The site on this DUF3859 domain-containing protein posed a problem of mixed chemistry. Small nonpolar side chains and prolines lay among arginines and glutamates, spread over strands and loops, so a binder had to cover greasy surface while accommodating charges of both signs.

Target: MRHLALLLLLAGPAFAGAGPSFAGSSEMAGQSFSTAPMQLLERGVICQITAEGARPAPETEQGVINLVEPGRRIDVATAVVPAALGISFGIRFMLADDAPPMALRVVVTHPPMGSRAIERESWVTNAVPGAPGLSLFTFEYPYEMVEGAWTMALEAGGARLLEQHFTVVPAEAAAPVLAACAGPAPMS

Starting minibinder, 68 residues: MKEETFTLNIKGKEYEYIYDEKKKAYLNTVPGKPSLFFINEKLSDESNLELMKQVAETEQEILEEIEQ

Structure prediction before any mutation:
Amino acid sequence: MRHLALLLLLAGPAFAGAGPSFAGSSEMAGQSFSTAPMQLLERGVICQITAEGARPAPETEQGVINLVEPGRRIDVATAVVPAALGISFGIRFMLADDAPPMALRVVVTHPPMGSRAIERESWVTNAVPGAPGLSLFTFEYPYEMVEGAWTMALEAGGARLLEQHFTVVPAEAAAPVLAACAGPAPMS
Amino acid sequence: MKEETFTLNIKGKEYEYIYDEKKKAYLNTVPGKPSLFFINEKLSDESNLELMKQVAETEQEILEEIEQ
């Protein structure tokens, strides 16, 4: 009489939570990056711009974009953007010295904006080696000041070379940024 | 060596650009949808022209995506 204890029954569905990628996938989403040949120089807020003109951009909610001098510097280096009229935000970038000049698609994503609930806008710019470029979004109308997660990206030939994340918040929640835009007390 | 006028053919559609000396830019003459390409003085004329063609092609691709 032989009692056989078969120790070979491993049919349990013990598939719970063993993989290292299990908890990491949501934490990797939405991070800012840049990749060669594109370099991020700075990102943040420009308090007030002087537009050098406008051109048609039917892919945007307004159907136009404003042209700004590429040498304009970021005023406040931050990814937290006050929802305030006249505030601009975006990226200053440069192509590596050994890269060819290239056309770029600027892609901006945001929460639903306007009556058409647009979430994605794009326009064309370019990059040349050794010359800084600037891509901005400006709050010109109240409906554009959609609070939440925004991204600004640069794409060439269907490849995303740079992606910068911003958070648009109520103006009072970004009071330090607005204070920096007002500047220190004037001496004159 | 800037060209006074040039034409691109993108997917069978013809687009004409003229040079604006005051802006140092090529202007797309499509009615109602003007666009500008500012000449980069650090590039040769040949490099500026090649870049301008790439920019125009990318812009037309974007416009076609909207029309869908």
């Amino acid at each position: 009489m032989r009692h056989l204890a078969l120790l070979l029954l491993l049919a349990g569905p013990a598939f719970a939570g063993a993989g290292p990628s299990f908890a990491g996938s949501s934490e990797m989403a939405g991070q800012s990056f840049s990749t060669a040949p594109m370099q991020l120089l700075e990102r943040g807020v420009i308090c007030q711009i002087t537009a050098e003109g406008a051109r048609p951009a039917p892919e945007t909610e307004q159907g136009v974009i404003n042209l700004v001098e590429p040498g304009r510097r970021i005023d406040v280096a931050t990814a937290v953007v006050p929802a305030a009229l006249g505030i601009s935000f975006g990226i200053r970038f440069m192509l590596a010295d050994d890269a060819p000049p290239m056309a770029l698609r600027v892609v901006v994503t945001h929460p639903p904006m306007g009556s058409r609930a647009i979430e994605r806008e794009s326009w064309v710019t370019n990059a040349v080696p050794g010359a800084p470029g600037l891509s901005l979004f400006t709050f010109e109308y109240p409906y554009e000041m959609v609070e939440g997660a925004w991204t600004m990206a640069l794409e060439a030939g269907g490849a995303r070379l740079l992606e910068q994340h911003f958070t648009v918040v109520p103006a009072e929640a970004a009071a330090p940024v607005l204070a920096a835009c007002a500047g220190p007390a004037p001496m004159s | 060596m800037k060209e006074e006028t040039f034409t691109l053919n993108i997917k069978g559609k013809e687009y004409e650009y003229i040079y604006d000396e005051k802006k140092k830019a090529y202007l797309n003459t499509v009615p109602g949808k003007p666009s500008l390409f500012f000449i980069n003085e650090k590039l040769s004329d040949e490099s500026n022209l090649e870049l301008m063609k790439q920019v125009a092609e990318t812009e037309q691709e974007i416009l076609e995506e909207i029309e869908q």

All structures and binding effects here are model predictions, not experimental findings. Each variant was built on the template, meaning the best design up to that point, and compared with it.

## Variant 1: L51F and Q54N

Together, L51F and Q54N sharply lowered predicted affinity. In the binder's helix, Leu51 had rested against the target's Pro101, Met102 and Asn126, while Gln54 hydrogen-bonded to the backbone of the target's Ala103. The variant could not be placed reliably on the target. Phenylalanine may have been too bulky, or asparagine too short to reach that backbone, but the pair did not separate these possibilities.

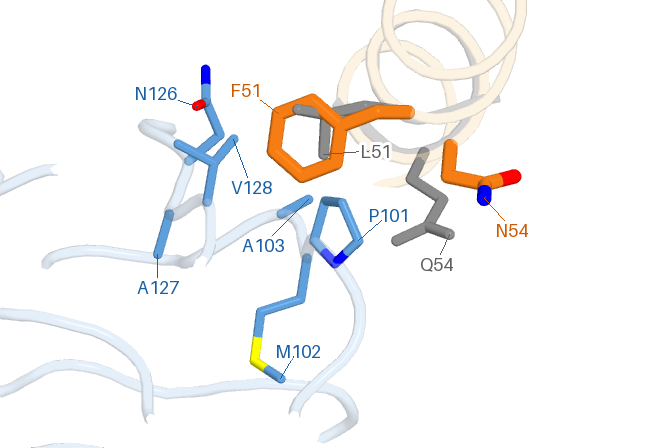
L51F and Q54N laid onto the template's pose near target Met102, Ala103 and Asn126, with old side chains gray, new ones orange and target residues blue. Each close-up shows one of several predicted models, with close polar atoms joined by dashes; the description keeps to bonds found in a majority of the models.

## Variant 2: L36M

L36M alone was expected to hurt binding badly. Leu36, on the binder's fourth strand, had only grazed the target's Arg55 and Leu67, and with methionine no dependable binding arrangement emerged. Such marginal contacts did not explain so large a loss.

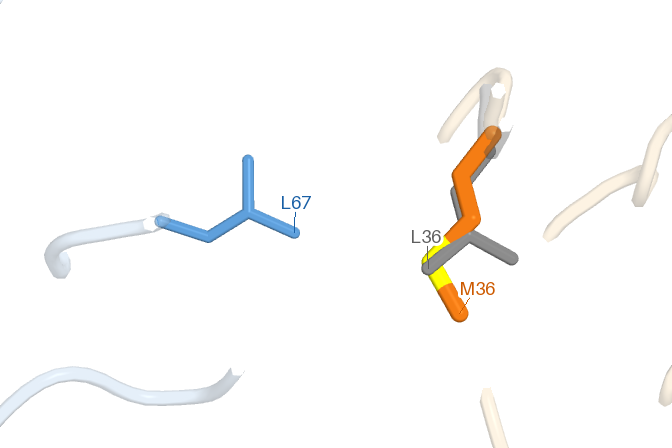
L36M laid onto the template's pose beside target Leu67.

## Variant 3: G32Y and L43W

Predicted affinity fell steeply with G32Y and L43W, both in binder loops. Gly32 had made no lasting target contact, whereas Leu43 had covered the target's Pro101 and Val128. The variant's placement was uncertain. Tryptophan could have crowded that nonpolar patch, or losing glycine could have strained its loop.

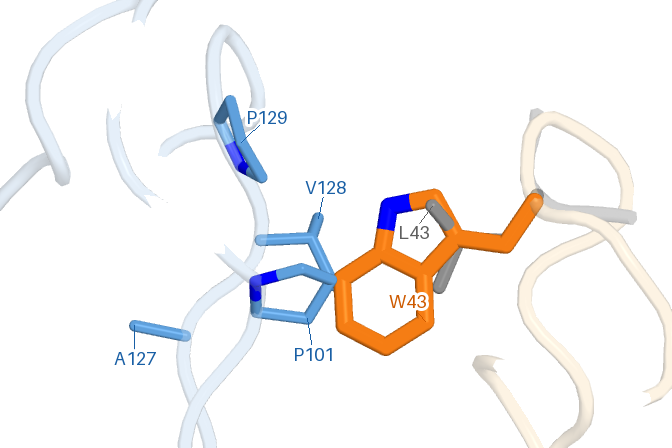
L43W laid onto the template's pose near target Pro101 and Val128.

## Variant 4: L27I

L27I lowered predicted affinity. Leu27, on the binder's third strand, had no persistent contact with the target, yet the isoleucine variant lacked a trustworthy pose. Contacts offered no explanation, though moving the side chain's branch point might have disturbed the binder's own packing.

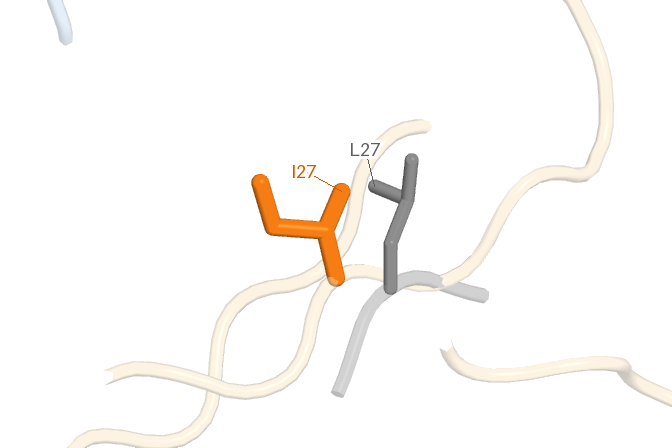
L27I, with no target residue close enough to draw.

## Variant 5: N40F and I66L

Combining N40F with I66L was expected to weaken binding greatly. The binder's loop residue Asn40 had touched the target's Val128, and Ile66, late in the helix, had leaned on the target's Pro58 and Glu59. With no reliable complex to inspect, neither the added ring nor the reshaped aliphatic side chain could be singled out. The starting design remained the template.

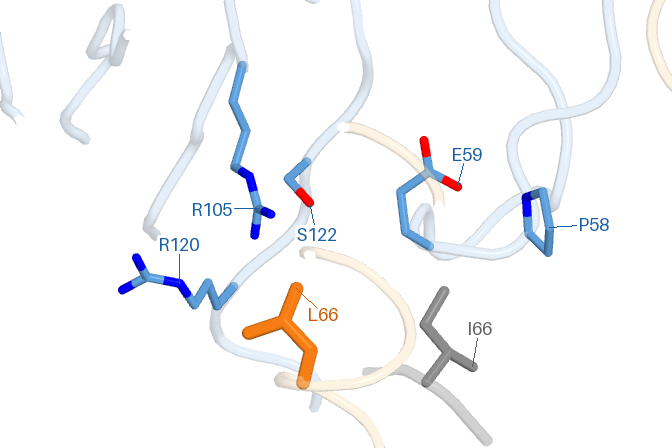
I66L laid onto the template's pose near target Pro58 and Glu59.

## Variant 6: I10V

With I10V, predicted affinity rose sharply. Neither isoleucine nor valine at this position in the binder's first strand made steady contact with the target. Elsewhere, the binder's helix residues Glu59 and Leu63 both gained contact with the target's Glu59. Removing a methylene group may have let the helix settle differently, although that inference was indirect. I10V was carried forward.

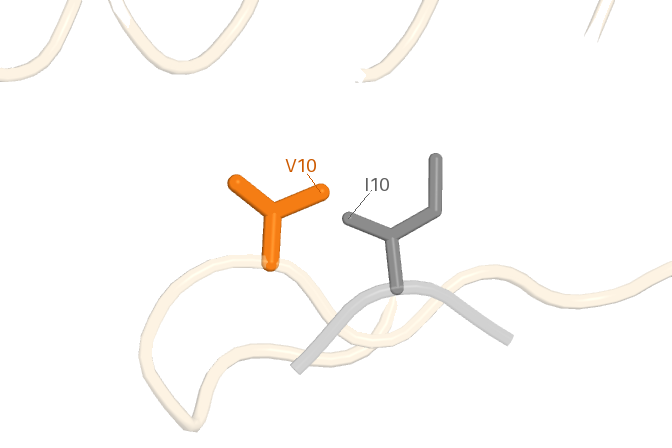
I10V, with no target residue near enough to be shown.

## Variant 7: N40F

On the new template, N40F by itself caused a large drop in predicted affinity. Asn40 had lain against the target's Val128, and phenylalanine left the binding mode unresolved. A nonpolar neighbor might seem to invite an aromatic ring, but this loop position apparently needed asparagine's smaller size or its polarity.

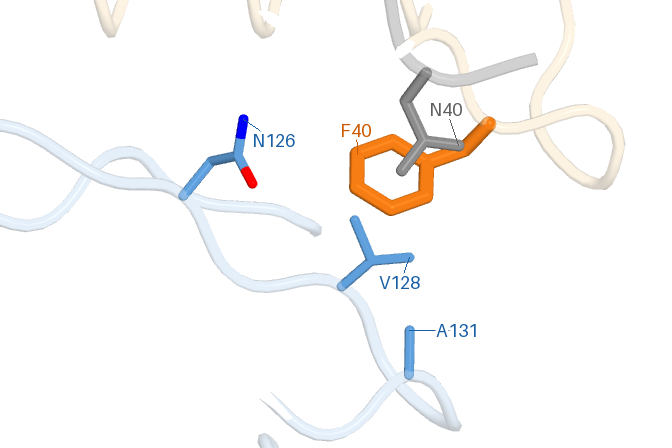
N40F with target Asn126, Val128 and Ala131.

## Variant 8: Q54Y and V55L

The helix mutations Q54Y and V55L were expected to hurt considerably. Gln54 had supplied the hydrogen bond to the target's Ala103 backbone, and Val55 had fitted against the target's Ala103 and Val124. No convincing pose was found. Enlarging adjacent side chains may have held the helix off the target's strands, and tyrosine could not be assumed to replace the amide's hydrogen bond.

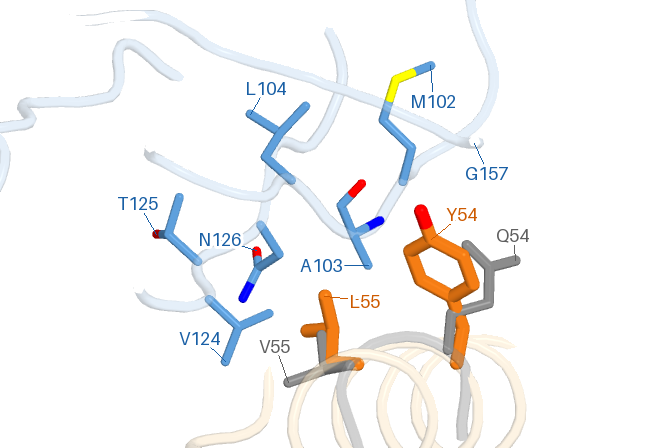
Q54Y and V55L laid onto the template's pose near target Ala103 and Val124.

## Variant 9: N40W and V55I

Predicted affinity also fell far below the template's with N40W and V55I. The binder's Asn40 had met the target's Val128, and its Val55 the target's Ala103 and Val124, but the variant's contacts could not be established. Tryptophan was a plausible culprit given the result for phenylalanine, though isoleucine may have contributed.

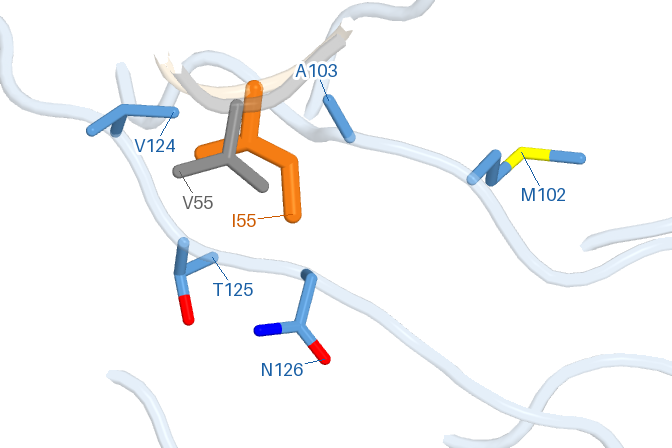
V55I laid onto the template's pose near target Ala103, Val124 and Asn126.

## Variant 10: L36M and T58I

Pairing L36M with T58I raised predicted affinity. In the binder's helix, Thr58 had touched only the target's Val124, whereas Ile58 also reached Ala103, Leu104 and Arg105. Isoleucine kept threonine's branching while replacing its hydroxyl with hydrocarbon, which plausibly suited this largely nonpolar strand surface. Met36 lay against the target's Pro56, as Leu36 had in this template.

The binder's Ser35, Phe38 and Leu51 gained contacts with the target's Pro58, Arg55 and Ala103, respectively, while the binder's Glu59 lost those with the target's Glu59 and Val124. The contacts pointed toward T58I, especially as L36M had hurt on the starting design, but T58I was never tested alone. Both mutations entered the template.

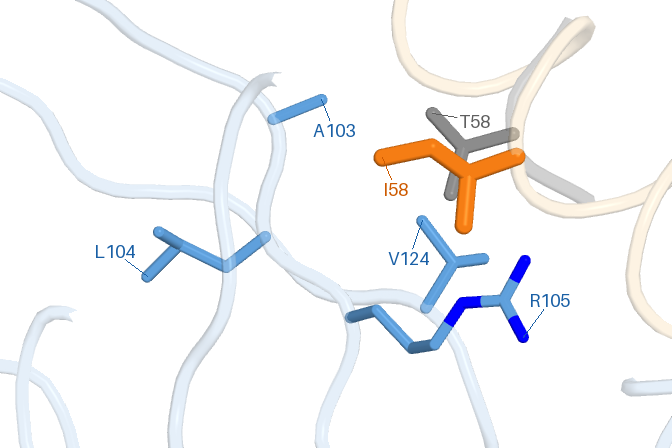
T58I with target Ala103, Leu104, Arg105 and Val124.

## Variant 11: M52L and I66K

M52L and I66K, both in the helix, were together expected to help. Position 52 had no regular target contact before or after. Ile66 had simply rested on the target's Glu59, whereas Lys66 hydrogen-bonded to that residue's backbone and formed a salt bridge with the target's Glu61. A long, positively charged side chain was a natural match for this acidic loop, although an internal contribution from Leu52 could not be excluded. Both were retained.

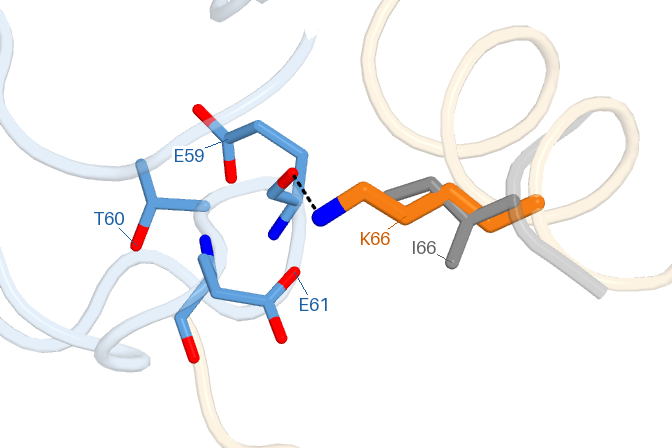
I66K with target Glu59, Thr60 and Glu61.

## Variant 12: S35R and V55I

Predicted affinity declined with S35R and V55I. On the binder's fourth strand, Ser35 had sat against the target's Pro58, which arginine only brushed. Ile55 kept valine's contacts with the target's Ala103 and Val124 and added Asn126, but the binder's Asn40 lost touch with the target's Val128. The extra reach at one position evidently did not offset what the pair cost elsewhere.

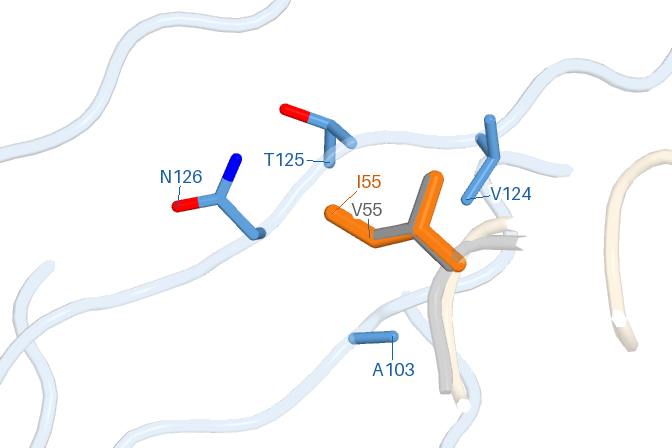
V55I with target Ala103, Val124 and Asn126.

## Variant 13: S35T and E59D

S35T with E59D was expected to hurt binding. Thr35 lost serine's contact with the target's Pro58. The binder's Glu59 had also touched Pro58, while lying near the like charge of the target's Glu59, and the shorter Asp59 met the target's Val124 instead. The binder shifted, separating its Met36 from the target's Pro56 and its Phe38 from the target's Arg55 and Leu67. Any relief from charge repulsion was probably outweighed by this lost packing.

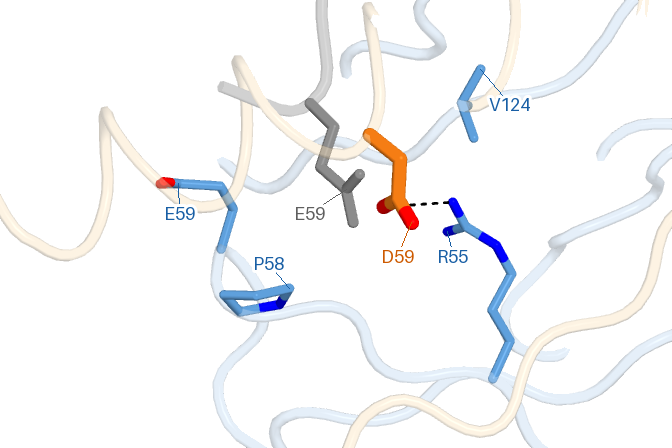
E59D with target Arg55, Pro58, Glu59 and Val124.

## Variant 14: N40F

Repeated on the current template, N40F again cut predicted affinity severely. Where Asn40 had touched the target's Val128, the ring now reached Ala127 and Ala131 as well. However, the binder moved, pulling its Pro34 and Met36 off the target's Pro56 and its Ser35 off Pro58. The ring seemed to gain local contact at the expense of the overall fit.

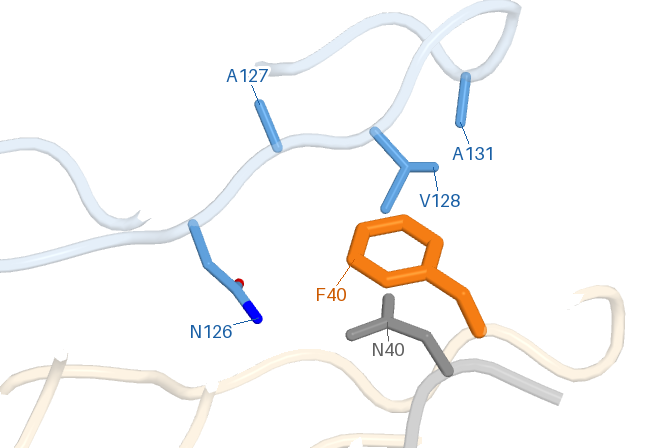
N40F with target Ala127, Val128 and Ala131.

## Variant 15: I58G and I62Y

A large fall in predicted affinity followed I58G and I62Y. The binder's Ile58 had spanned the target's Ala103, Leu104, Arg105 and Val124, and Ile62, a helical turn away, had contacted the target's Glu59, Arg105, Ser122 and Trp123. No credible pose remained. Glycine removed a packing side chain and tends to destabilize helices, while tyrosine added bulk, so either could have been responsible.

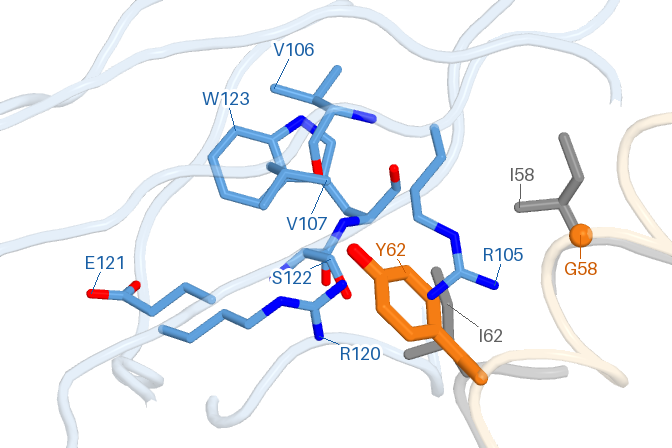
I58G and I62Y laid onto the template's pose near target Arg105, Ser122 and Trp123.

## The resulting design

Variant 11 was the best overall, carrying I10V, L36M, M52L, T58I and I66K. Its predicted affinity was far above that of the start, and its interface was modelled with confidence.

Final sequence: MKEETFTLNVKGKEYEYIYDEKKKAYLNTVPGKPSMFFINEKLSDESNLELLKQVAEIEQEILEEKEQ

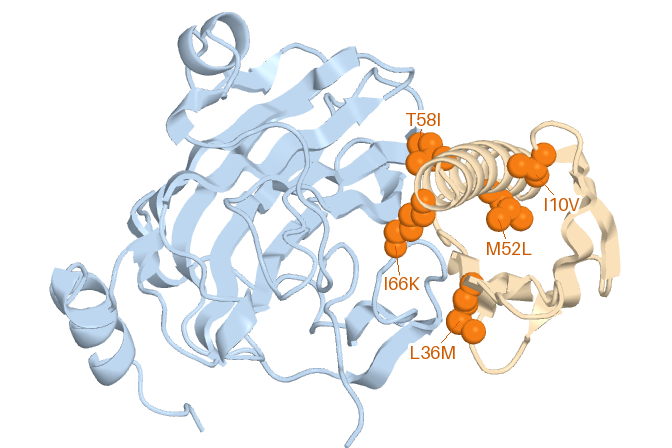
The whole final complex, with the target pale blue, the binder pale orange and side chains that differ from the start as orange spheres.

## What the predictions favored

The predictions favored a helix presenting aliphatic side chains to the target's strands. The binder's Leu51, Val55, Ile58 and Ile62 covered the surface formed by target residues Pro101 to Arg105, Ser122 to Val124 and Asn126, with the binder's Gln54 bonding to the Ala103 backbone. Complementary charges lay alongside: the binder's Glu61 and Glu65 paired with the target's Arg105, Glu65 also with Arg120, and the binder's Lys66 with the target's Glu61.

On one flank, the binder's Pro34, Ser35, Met36 and Phe38 held the target's Arg55, Pro56, Pro58 and Leu67, and the helix's Glu59 and Leu63 also met Pro58. On the other, the binder's Asn40 and Leu43 met the target's Val128. Away from the interface, the predictions preferred valine to isoleucine at binder position 10 and leucine to isoleucine at 27.

The clearest thing to avoid was an aromatic ring at binder position 40. Larger side chains at 35, 43, 51, 55 and 62, replacements for Gln54, glycine at 58 and aspartate at 59 also fared poorly, though only within paired mutations. Added contact was favored when the rest of the binder stayed seated, with both flanks still on the target.